The binder covers a surface of helices and loops in the C-terminal part of its target, a DUF2218 domain-containing protein from Xanthobacteraceae. This surface mixes charged side chains with hydrophobic ones. The binder is a nanobody, numbered sequentially rather than by an antibody scheme. All structures and binding outcomes here are computed, not measured.

Target sequence: MLQARAVFPTSSGSRYLQQLCKHWSHKFTVEFTPETGRIALGNDRVCRLEATPEHLVMVAEAPDAEALEHLEGVIVRHVQRFAFRENLDAVSWSAPQRN

Starting nanobody: EVQLVESGGGLVQPGGSLRLSCAASGRTSTLFIMGWFRQAPGQEREFVALIDLEEDTTDYSDSAKGRFTISRDNAKNTVYLQMNSLKPEDTGVYFCAAAAKGKNGEGYWGQGTQVTVSS

Modelled complex:
């Protein structure tokens, strides 16, 4: 399993977390609170979310580097749909690391 | 890369209308949202309208609802903002913005077009 992490500076992290989790609850297994979220997308792909007053932390987990990069893109695209109104800047993912 | 070029700004009397255009060029197939922001002198840039290019849905700021309409022409990679019933408060530089697909996400901005609403 490979993992990558990004920190997204925002005062709306809990709102984006909940919007994303609600959006994906129709398709995937999702558990969340206003501060934490876990989305199991299948095929060993997982999105984890953590919201603080200053940040939204996003963690992508996938079985290989290609799946990880694809998942990173899926997560970012969905967050940008919610955050576009706030002039969302680019996101920086960490290098992939083994779990 | 994506380039965004706005046009259609100008001077108009209160109650008048303008249509802004934003032409996208470059790797436009990666774009999934386009929209409009505006900035008055001494103010922060504020959201006006967006269109989701994949779901074909729109959203507006409170000040734009009922007066402004965002639309697109897929054949030309162009997004429009029809502005009706213009008020002096609508004066500012209008910027086109777009978001592109990718793991890091990239936002693009046009250079802006001036809209002045004055008698």
């Amino acid at each position: 399993m490979l993992q990558a992490r990004a920190v997204f500076p925002t005062s709306s992290g809990s709102r984006y977390l909940q919007q994303l989790c609600k959006h994906w609850s129709h398709k995937f297994t999702v558990e969340f609170t206003p501060e934490t979220g876990r989305i199991a997308l299948g095929n060993d792909r997982v999105c984890r979310l953590e919201a603080t007053p200053e940040h939204l932390v996003m963690v992508a987990e996938a079985p290989d580097a290609e799946a990880l990069e694809h998942l990173e893109g899926v997560i970012v695209r969905h967050v940008q749909r919610f955050a576009f109104r706030e002039n969302l800047d680019a996101v920086s993912w960490s290098a992939p690391q083994r779990n | 890369e994506v380039q965004l070029v706005e046009s259609g700004g100008g001077l108009v009397q209160p109650g008048g209308s303008l249509r802004l255009s934003c032409a996208a060029s470059g790797r436009t197939s990666t774009l999934f949202i386009m929209g409009w922001f505006r900035q008055a002198p001494g103010q922060e840039r504020e959201f006006v309208a967006l269109i989701d290019l994949e779901e074909d849905t729109t959203d507006y700021s409170d000040s734009a609802k009922g007066r402004f309409t965002i639309s697109r022409d897929n054949a030309k990679n162009t997004v429009y903002l029809q502005m009706n019933s213009l008020k002096p408060e609508d004066t500012g530089v209008y910027f086109c913005a777009a978001a592109a697909k990718g793991k890091n996400g990239e936002g693009y901005w046009g250079q802006g077009t001036q809209v002045t609403v004055s008698s």

Each design is made from the best one so far, called the parent, and is compared with it. Substitutions are always in the binder.

## Design 1

Q: K103R: keep or toss, going by predicted binding?

A: Either; predicted binding is about the same, and the parent stays. In CDR3, Lys103 rests against the target's Glu69, Glu72 and Trp93, with a backbone hydrogen bond to Trp93. Arginine keeps that bond and adds a salt bridge to Glu72, but stops packing on Trp93. The binder's Tyr60 also gains a backbone hydrogen bond to the target's Arg85. The gains and the loss may cancel.

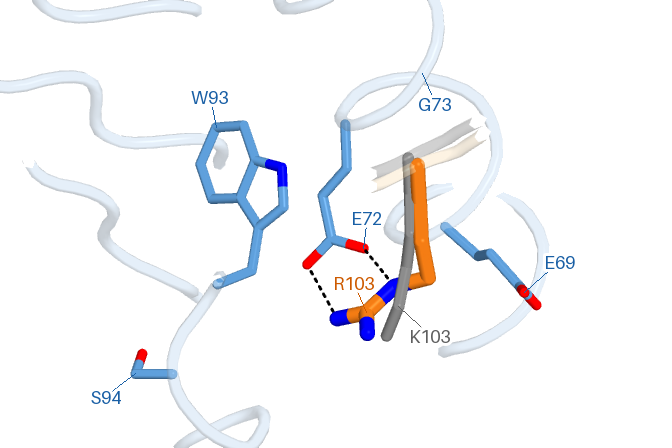
K103R beside Glu69, Glu72 and Trp93, with the old side chain gray, the new one orange and target residues blue. Only one of the repeated predictions is pictured each time, with dashes for its possible hydrogen bonds; the discussion ignores those that don't recur across predictions.

## Design 2

Q: Does G35Y reduce predicted binding to the target?

A: Yes, sharply, and it is discarded. Gly35, in CDR1, only grazes the target's Phe84. With tyrosine there, no reliable complex is predicted. The ring probably needs room that this site lacks.

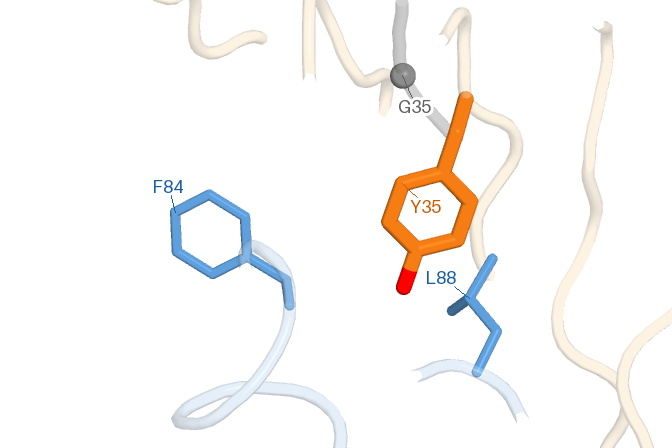
G35Y with the target's Phe84 and Leu88.

## Design 3

Q: Do G102Y and N104E together make the modelled association less stable?

A: Yes, it becomes less stable, so the parent stays. Gly102 in CDR3 lightly touches the target's Gly73 and Val76, and tyrosine merely brushes Val76. Glu104 keeps Asn104's backbone hydrogen bond with the target's Val91 but not its packing. The binder's Lys103 leaves Glu69, while its Leu50 gains contact with Arg81. Neither substitution can be blamed separately.

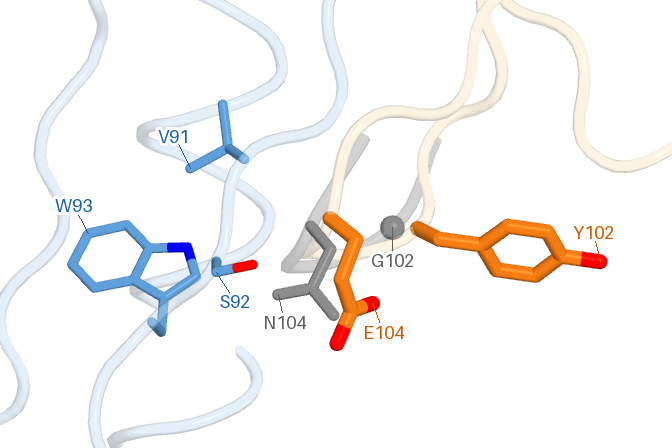
The N104E and G102Y variant near the target's Val91, Ser92 and Trp93.

## Design 4

Q: State how G35S, A99K, G102E and G105N alter the predicted interaction.

A: It is greatly diminished, with no dependable binding arrangement, and the set is dropped. In the parent, Ala99 lies against the target's Phe84, and the three glycines touch the target only lightly. Lysine would bring charge to a hydrophobic contact, and replacing glycines could crowd the interface or strain the backbone. Any of these might be responsible.

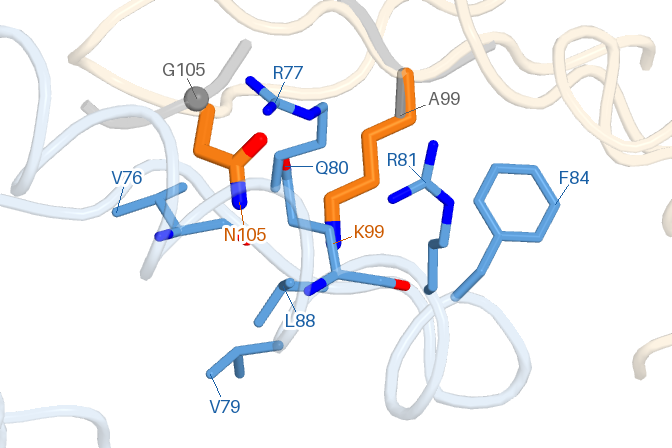
G105N and A99K laid onto the parent's pose, near the target's Val76, Gln80, Phe84 and Leu88.

## Design 5

Q: Explain what G35D is expected to do to binding.

A: It severely impairs predicted binding and is not kept. Glycine's faint contact with the target's Phe84 gives way to a complex that cannot be modelled with confidence. Since aspartate and tyrosine differ so much yet fare alike, position 35 may have little tolerance for a side chain.

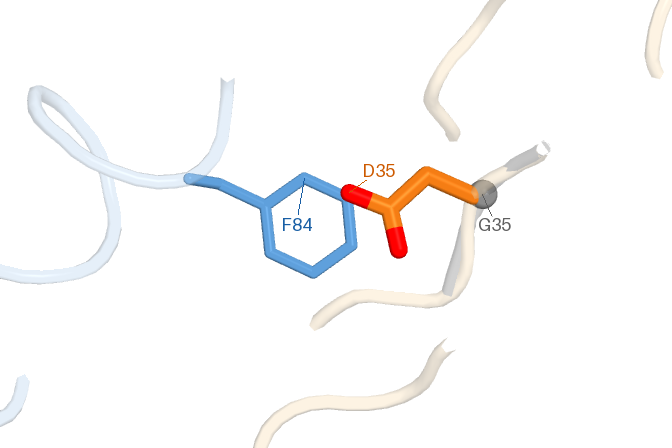
G35D laid onto the parent's pose, beside the target's Phe84.

## Design 6

Q: A99L: keep or toss, going by predicted binding?

A: Keep; predicted binding improves, and this becomes the parent. Ala99 in CDR3 packs only against the target's Phe84, whereas leucine also reaches Gln80 and Leu88. The binder's Phe37 gains contact with Leu88, though its Phe32 lets go of Gln80. The longer nonpolar side chain seems to fill spare room over a hydrophobic patch.

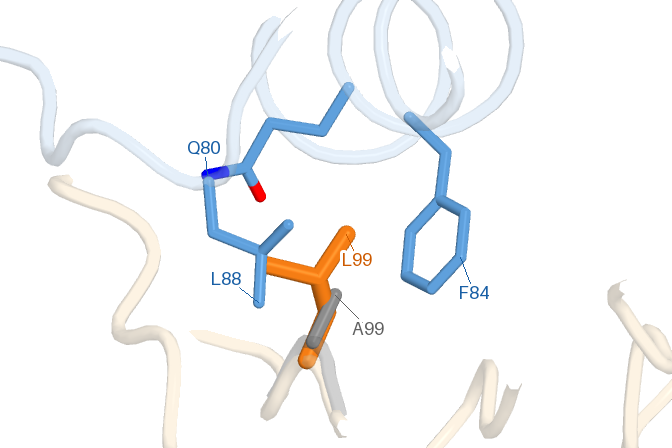
A99L with the target's Gln80, Phe84 and Leu88.

## Design 7

Q: Do F32Q, G35W, L50Q and K103Y reduce predicted binding?

A: Yes, drastically; no credible pose emerges, and the parent stands. The set replaces Phe32, which lies on the target's Arg77, Leu50, which lies on Phe84, and Lys103, which sits by Glu69 and Glu72. Tryptophan at 35 could suffice to explain the result, given the earlier substitutions there, but it is not isolated.

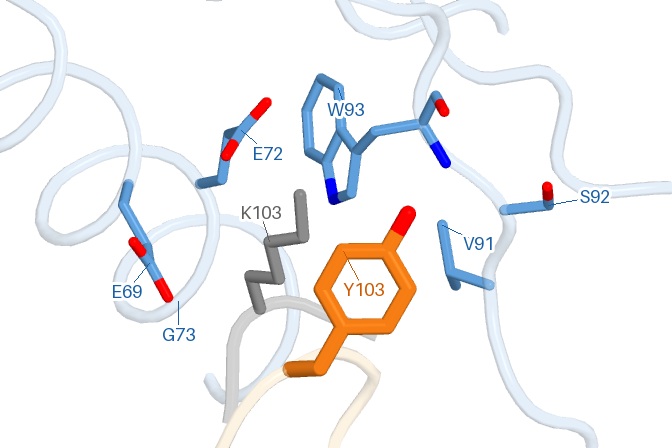
K103Y laid onto the parent's pose, near the target's Glu69, Glu72 and Trp93.

## Design 8

Q: Do M34S and A97V make the modelled association less stable?

A: No, it becomes more stable, and both are carried forward. Position 34 in CDR1 just skims the target's Phe84, before and after. In CDR3, Val97 keeps alanine's contact with Phe84 and adds Leu88, while Gly105 gains a backbone hydrogen bond to the target's Gln80. Fuller hydrophobic packing by valine is a plausible cause, though the substitutions are not tested apart.

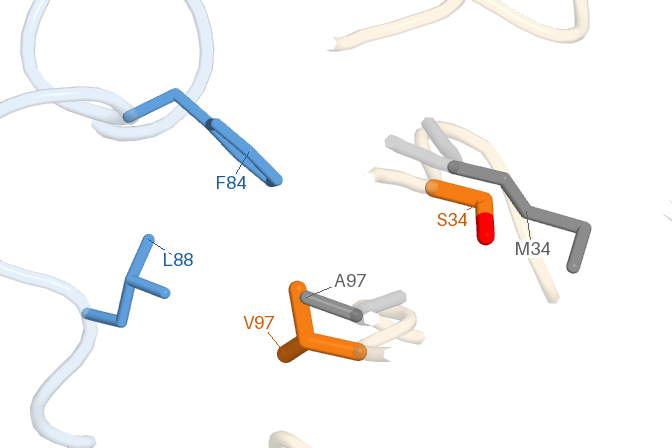
A97V and M34S with the target's Phe84 and Leu88.

## Design 9

Q: State how D52N alters the predicted interaction.

A: It is greatly diminished, so Asp52 stays. This CDR2 residue forms a salt bridge with the target's Arg81, and with asparagine the binder has no trustworthy placement. The two side chains are nearly the same size, which suggests that the negative charge is what matters.

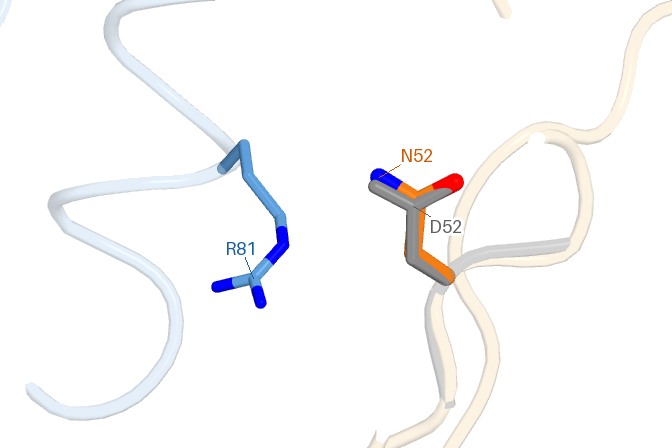
D52N laid onto the parent's pose, beside the target's Arg81.

## Design 10

Q: Explain what F32I, L99I, G102L and G105K are expected to do to binding.

A: They badly impair predicted binding, leaving the pose uncertain, and none is kept. In the parent, Phe32 contacts the target's Arg77, Leu99 contacts Gln80 and Phe84, and Gly105 bonds to Gln80 through its backbone. Gly102 sits near Gly73 and Val76. Reshaped packing and bulkier replacements for glycine could each contribute.

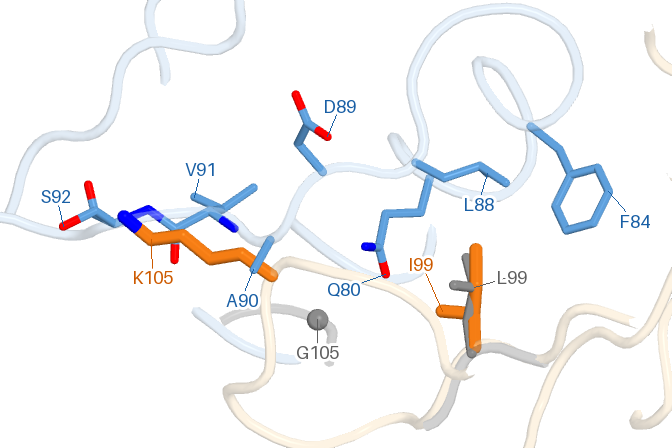
G105K and L99I laid onto the parent's pose, near the target's Gln80, Phe84, Leu88 and Val91.

## Design 11

Q: N104S: keep or toss, going by predicted binding?

A: Either; predicted binding is essentially unaffected, and the parent stays. Serine gives up asparagine's packing against the target's Val91 but preserves the hydrogen bond between their backbones. That bond appears to matter more than the side chain.

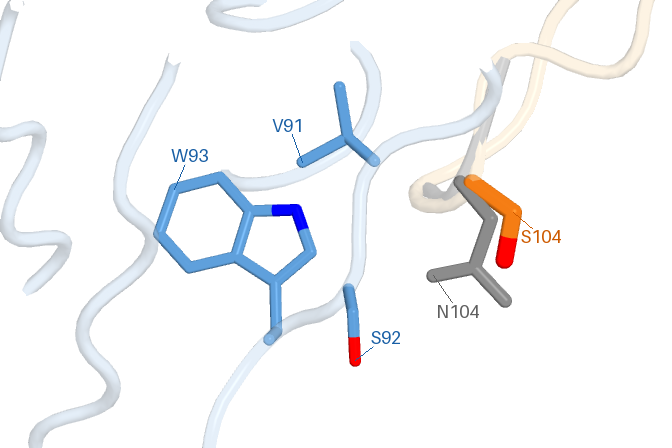
N104S with the target's Val91, Ser92 and Trp93.

## Design 12

Q: Do L53F, E55W, N104S and E106K reduce predicted binding?

A: No, they increase it, making this the parent. In CDR2, Glu55 has no lasting contact, but tryptophan settles against the target's His23, Arg81 and Phe82. The binder's Phe32 also gains packing on Arg81, and its Glu54 a salt bridge to Arg77.

Position 53 makes no consistent contact either way, Lys106 loses glutamate's slight touch on the target's Ala90, and Ser104 keeps the backbone bond to Val91. Trp55 is the likeliest contributor, since its broad ring suits aromatic and arginine neighbors, but it is never tested alone.

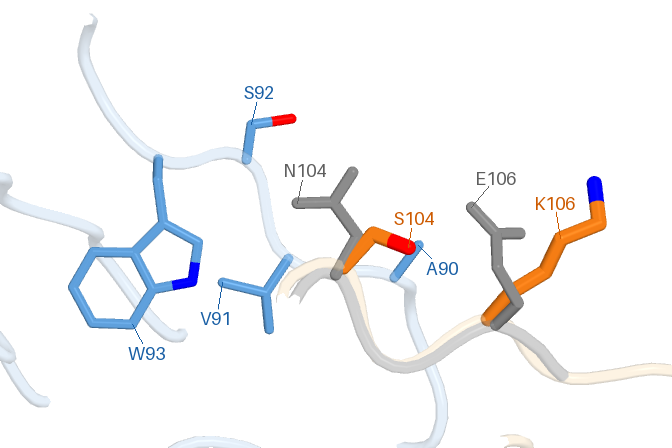
N104S and E106K near the target's Ala90, Val91, Ser92 and Trp93.

## Design 13

Q: Do D59N, K103F, S104V and G105L make the modelled association less stable?

A: Yes, much less stable, and they are discarded. In CDR2, Asp59's salt bridge to the target's Arg85 becomes an ordinary hydrogen bond. Phe103 retains Glu69 but loses Glu72 and Trp93, and Val104 loses the backbone bond to Val91. Leu105 packs against Val76 and Gln80 in place of glycine's hydrogen bond.

Elsewhere, the binder's Lys101 gains Arg77, but its Trp55 leaves Phe82 and its Trp109 leaves Leu88. The new packing apparently cannot offset these losses.

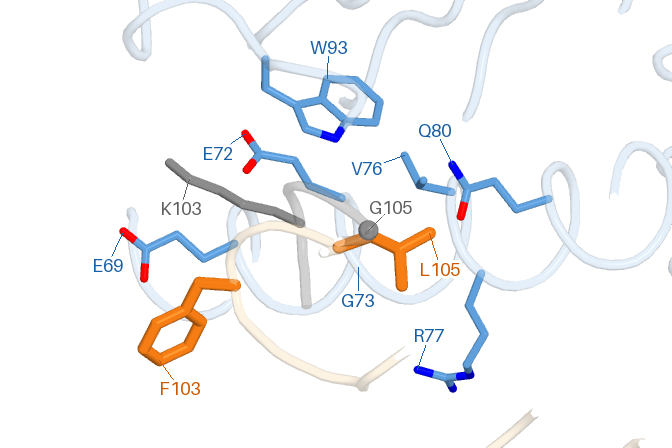
K103F and G105L near the target's Glu69, Glu72, Val76, Gln80 and Trp93.

## Design 14

Q: State how S104V alters the predicted interaction.

A: It leaves the interaction about the same, and the parent keeps serine. Valine makes the same backbone hydrogen bond with the target's Val91. This substitution alone therefore does not account for the previous design's decline.

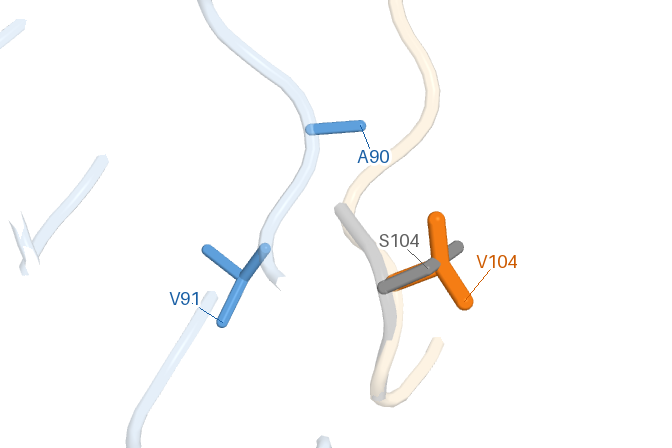
S104V with the target's Ala90 and Val91.

## Design 15

Q: Explain what F32I, L50P, S104T and G105K are expected to do to binding.

A: They strongly impair predicted binding and are dropped. The binder adopts a different pose. Ile32 loses phenylalanine's contacts with the target's Arg77 and Arg81, Pro50 loses leucine's contact with Phe84, and Thr104 lacks the backbone bond to Val91. Lys105 trades glycine's bond to Gln80 for salt bridges with Glu69 and Glu72 and packing on Glu72, Val76 and Trp93. Attractive new contacts can thus accompany a poorer interface overall.

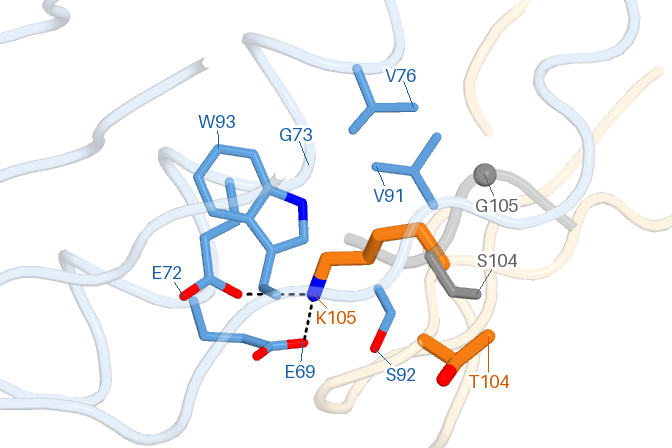
G105K and S104T near the target's Glu69, Glu72, Val76, Val91 and Trp93.

## Design 16

Q: L99I with G105R: keep or toss, going by predicted binding?

A: Toss; predicted binding worsens greatly. Ile99 still meets the target's Gln80 and Phe84 but misses Leu88. Arg105 lies across Val76, Gln80, Leu88 and Val91, without glycine's hydrogen bond to Gln80. The binder's Phe37 and Val97 also lose Leu88, and its Lys103 loses Glu69. Arginine may wedge the hydrophobic contacts apart, although isoleucine's different branching could also contribute.

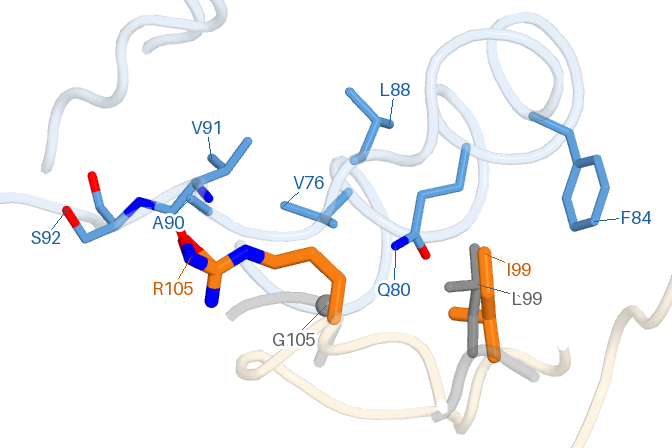
G105R and L99I near the target's Val76, Gln80, Phe84, Leu88 and Val91.

## The resulting binder

Design 12 is the best overall, carrying M34S, L53F, E55W, A97V, A99L, N104S and E106K. Its interface is confidently modelled, and its predicted binding is far better than the starting nanobody's.

Final sequence: EVQLVESGGGLVQPGGSLRLSCAASGRTSTLFISGWFRQAPGQEREFVALIDFEWDTTDYSDSAKGRFTISRDNAKNTVYLQMNSLKPEDTGVYFCVALAKGKSGKGYWGQGTQVTVSS

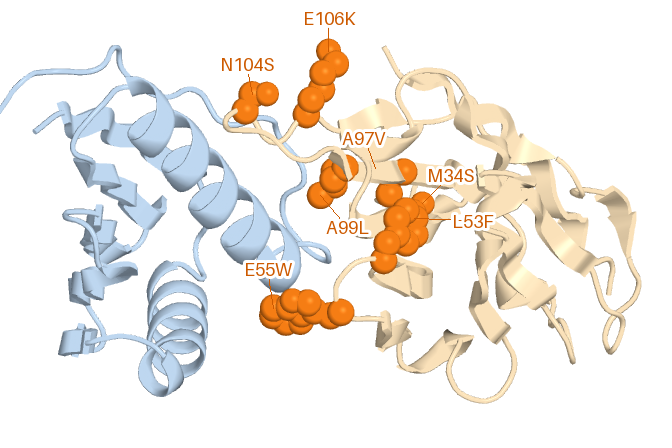
The final complex, with the target pale blue, the binder pale orange and side chains that differ from the start as orange spheres.

## What this target wants

The predictions favor close nonpolar packing around the target's Phe84 and Leu88. The binder supplies this with Val97 and Leu99, supported by Ile33, Phe37, Phe47, Leu50 and Trp109. They also appear to favor aromatic side chains nearby, with Trp55 on the target's His23, Arg81 and Phe82, and Phe32 on Arg77 and Arg81.

The target's arginines pair with acidic binder residues: Arg81 with Asp52 and Glu54, Arg77 with Glu54, and Arg85 with Asp59. The evidence for needing the charge is clearest at Asp52. Near the target's Glu69 and Glu72, either lysine or arginine suits binder position 103. Position 104 bonds to the target's Val91 through its backbone and accepts asparagine, serine or valine.

The predictions argue against neutralizing Asp52 or replacing Gly35. Keeping Gly102 and Gly105 also looks safer, since every design that replaces either fares worse, though always with other substitutions present.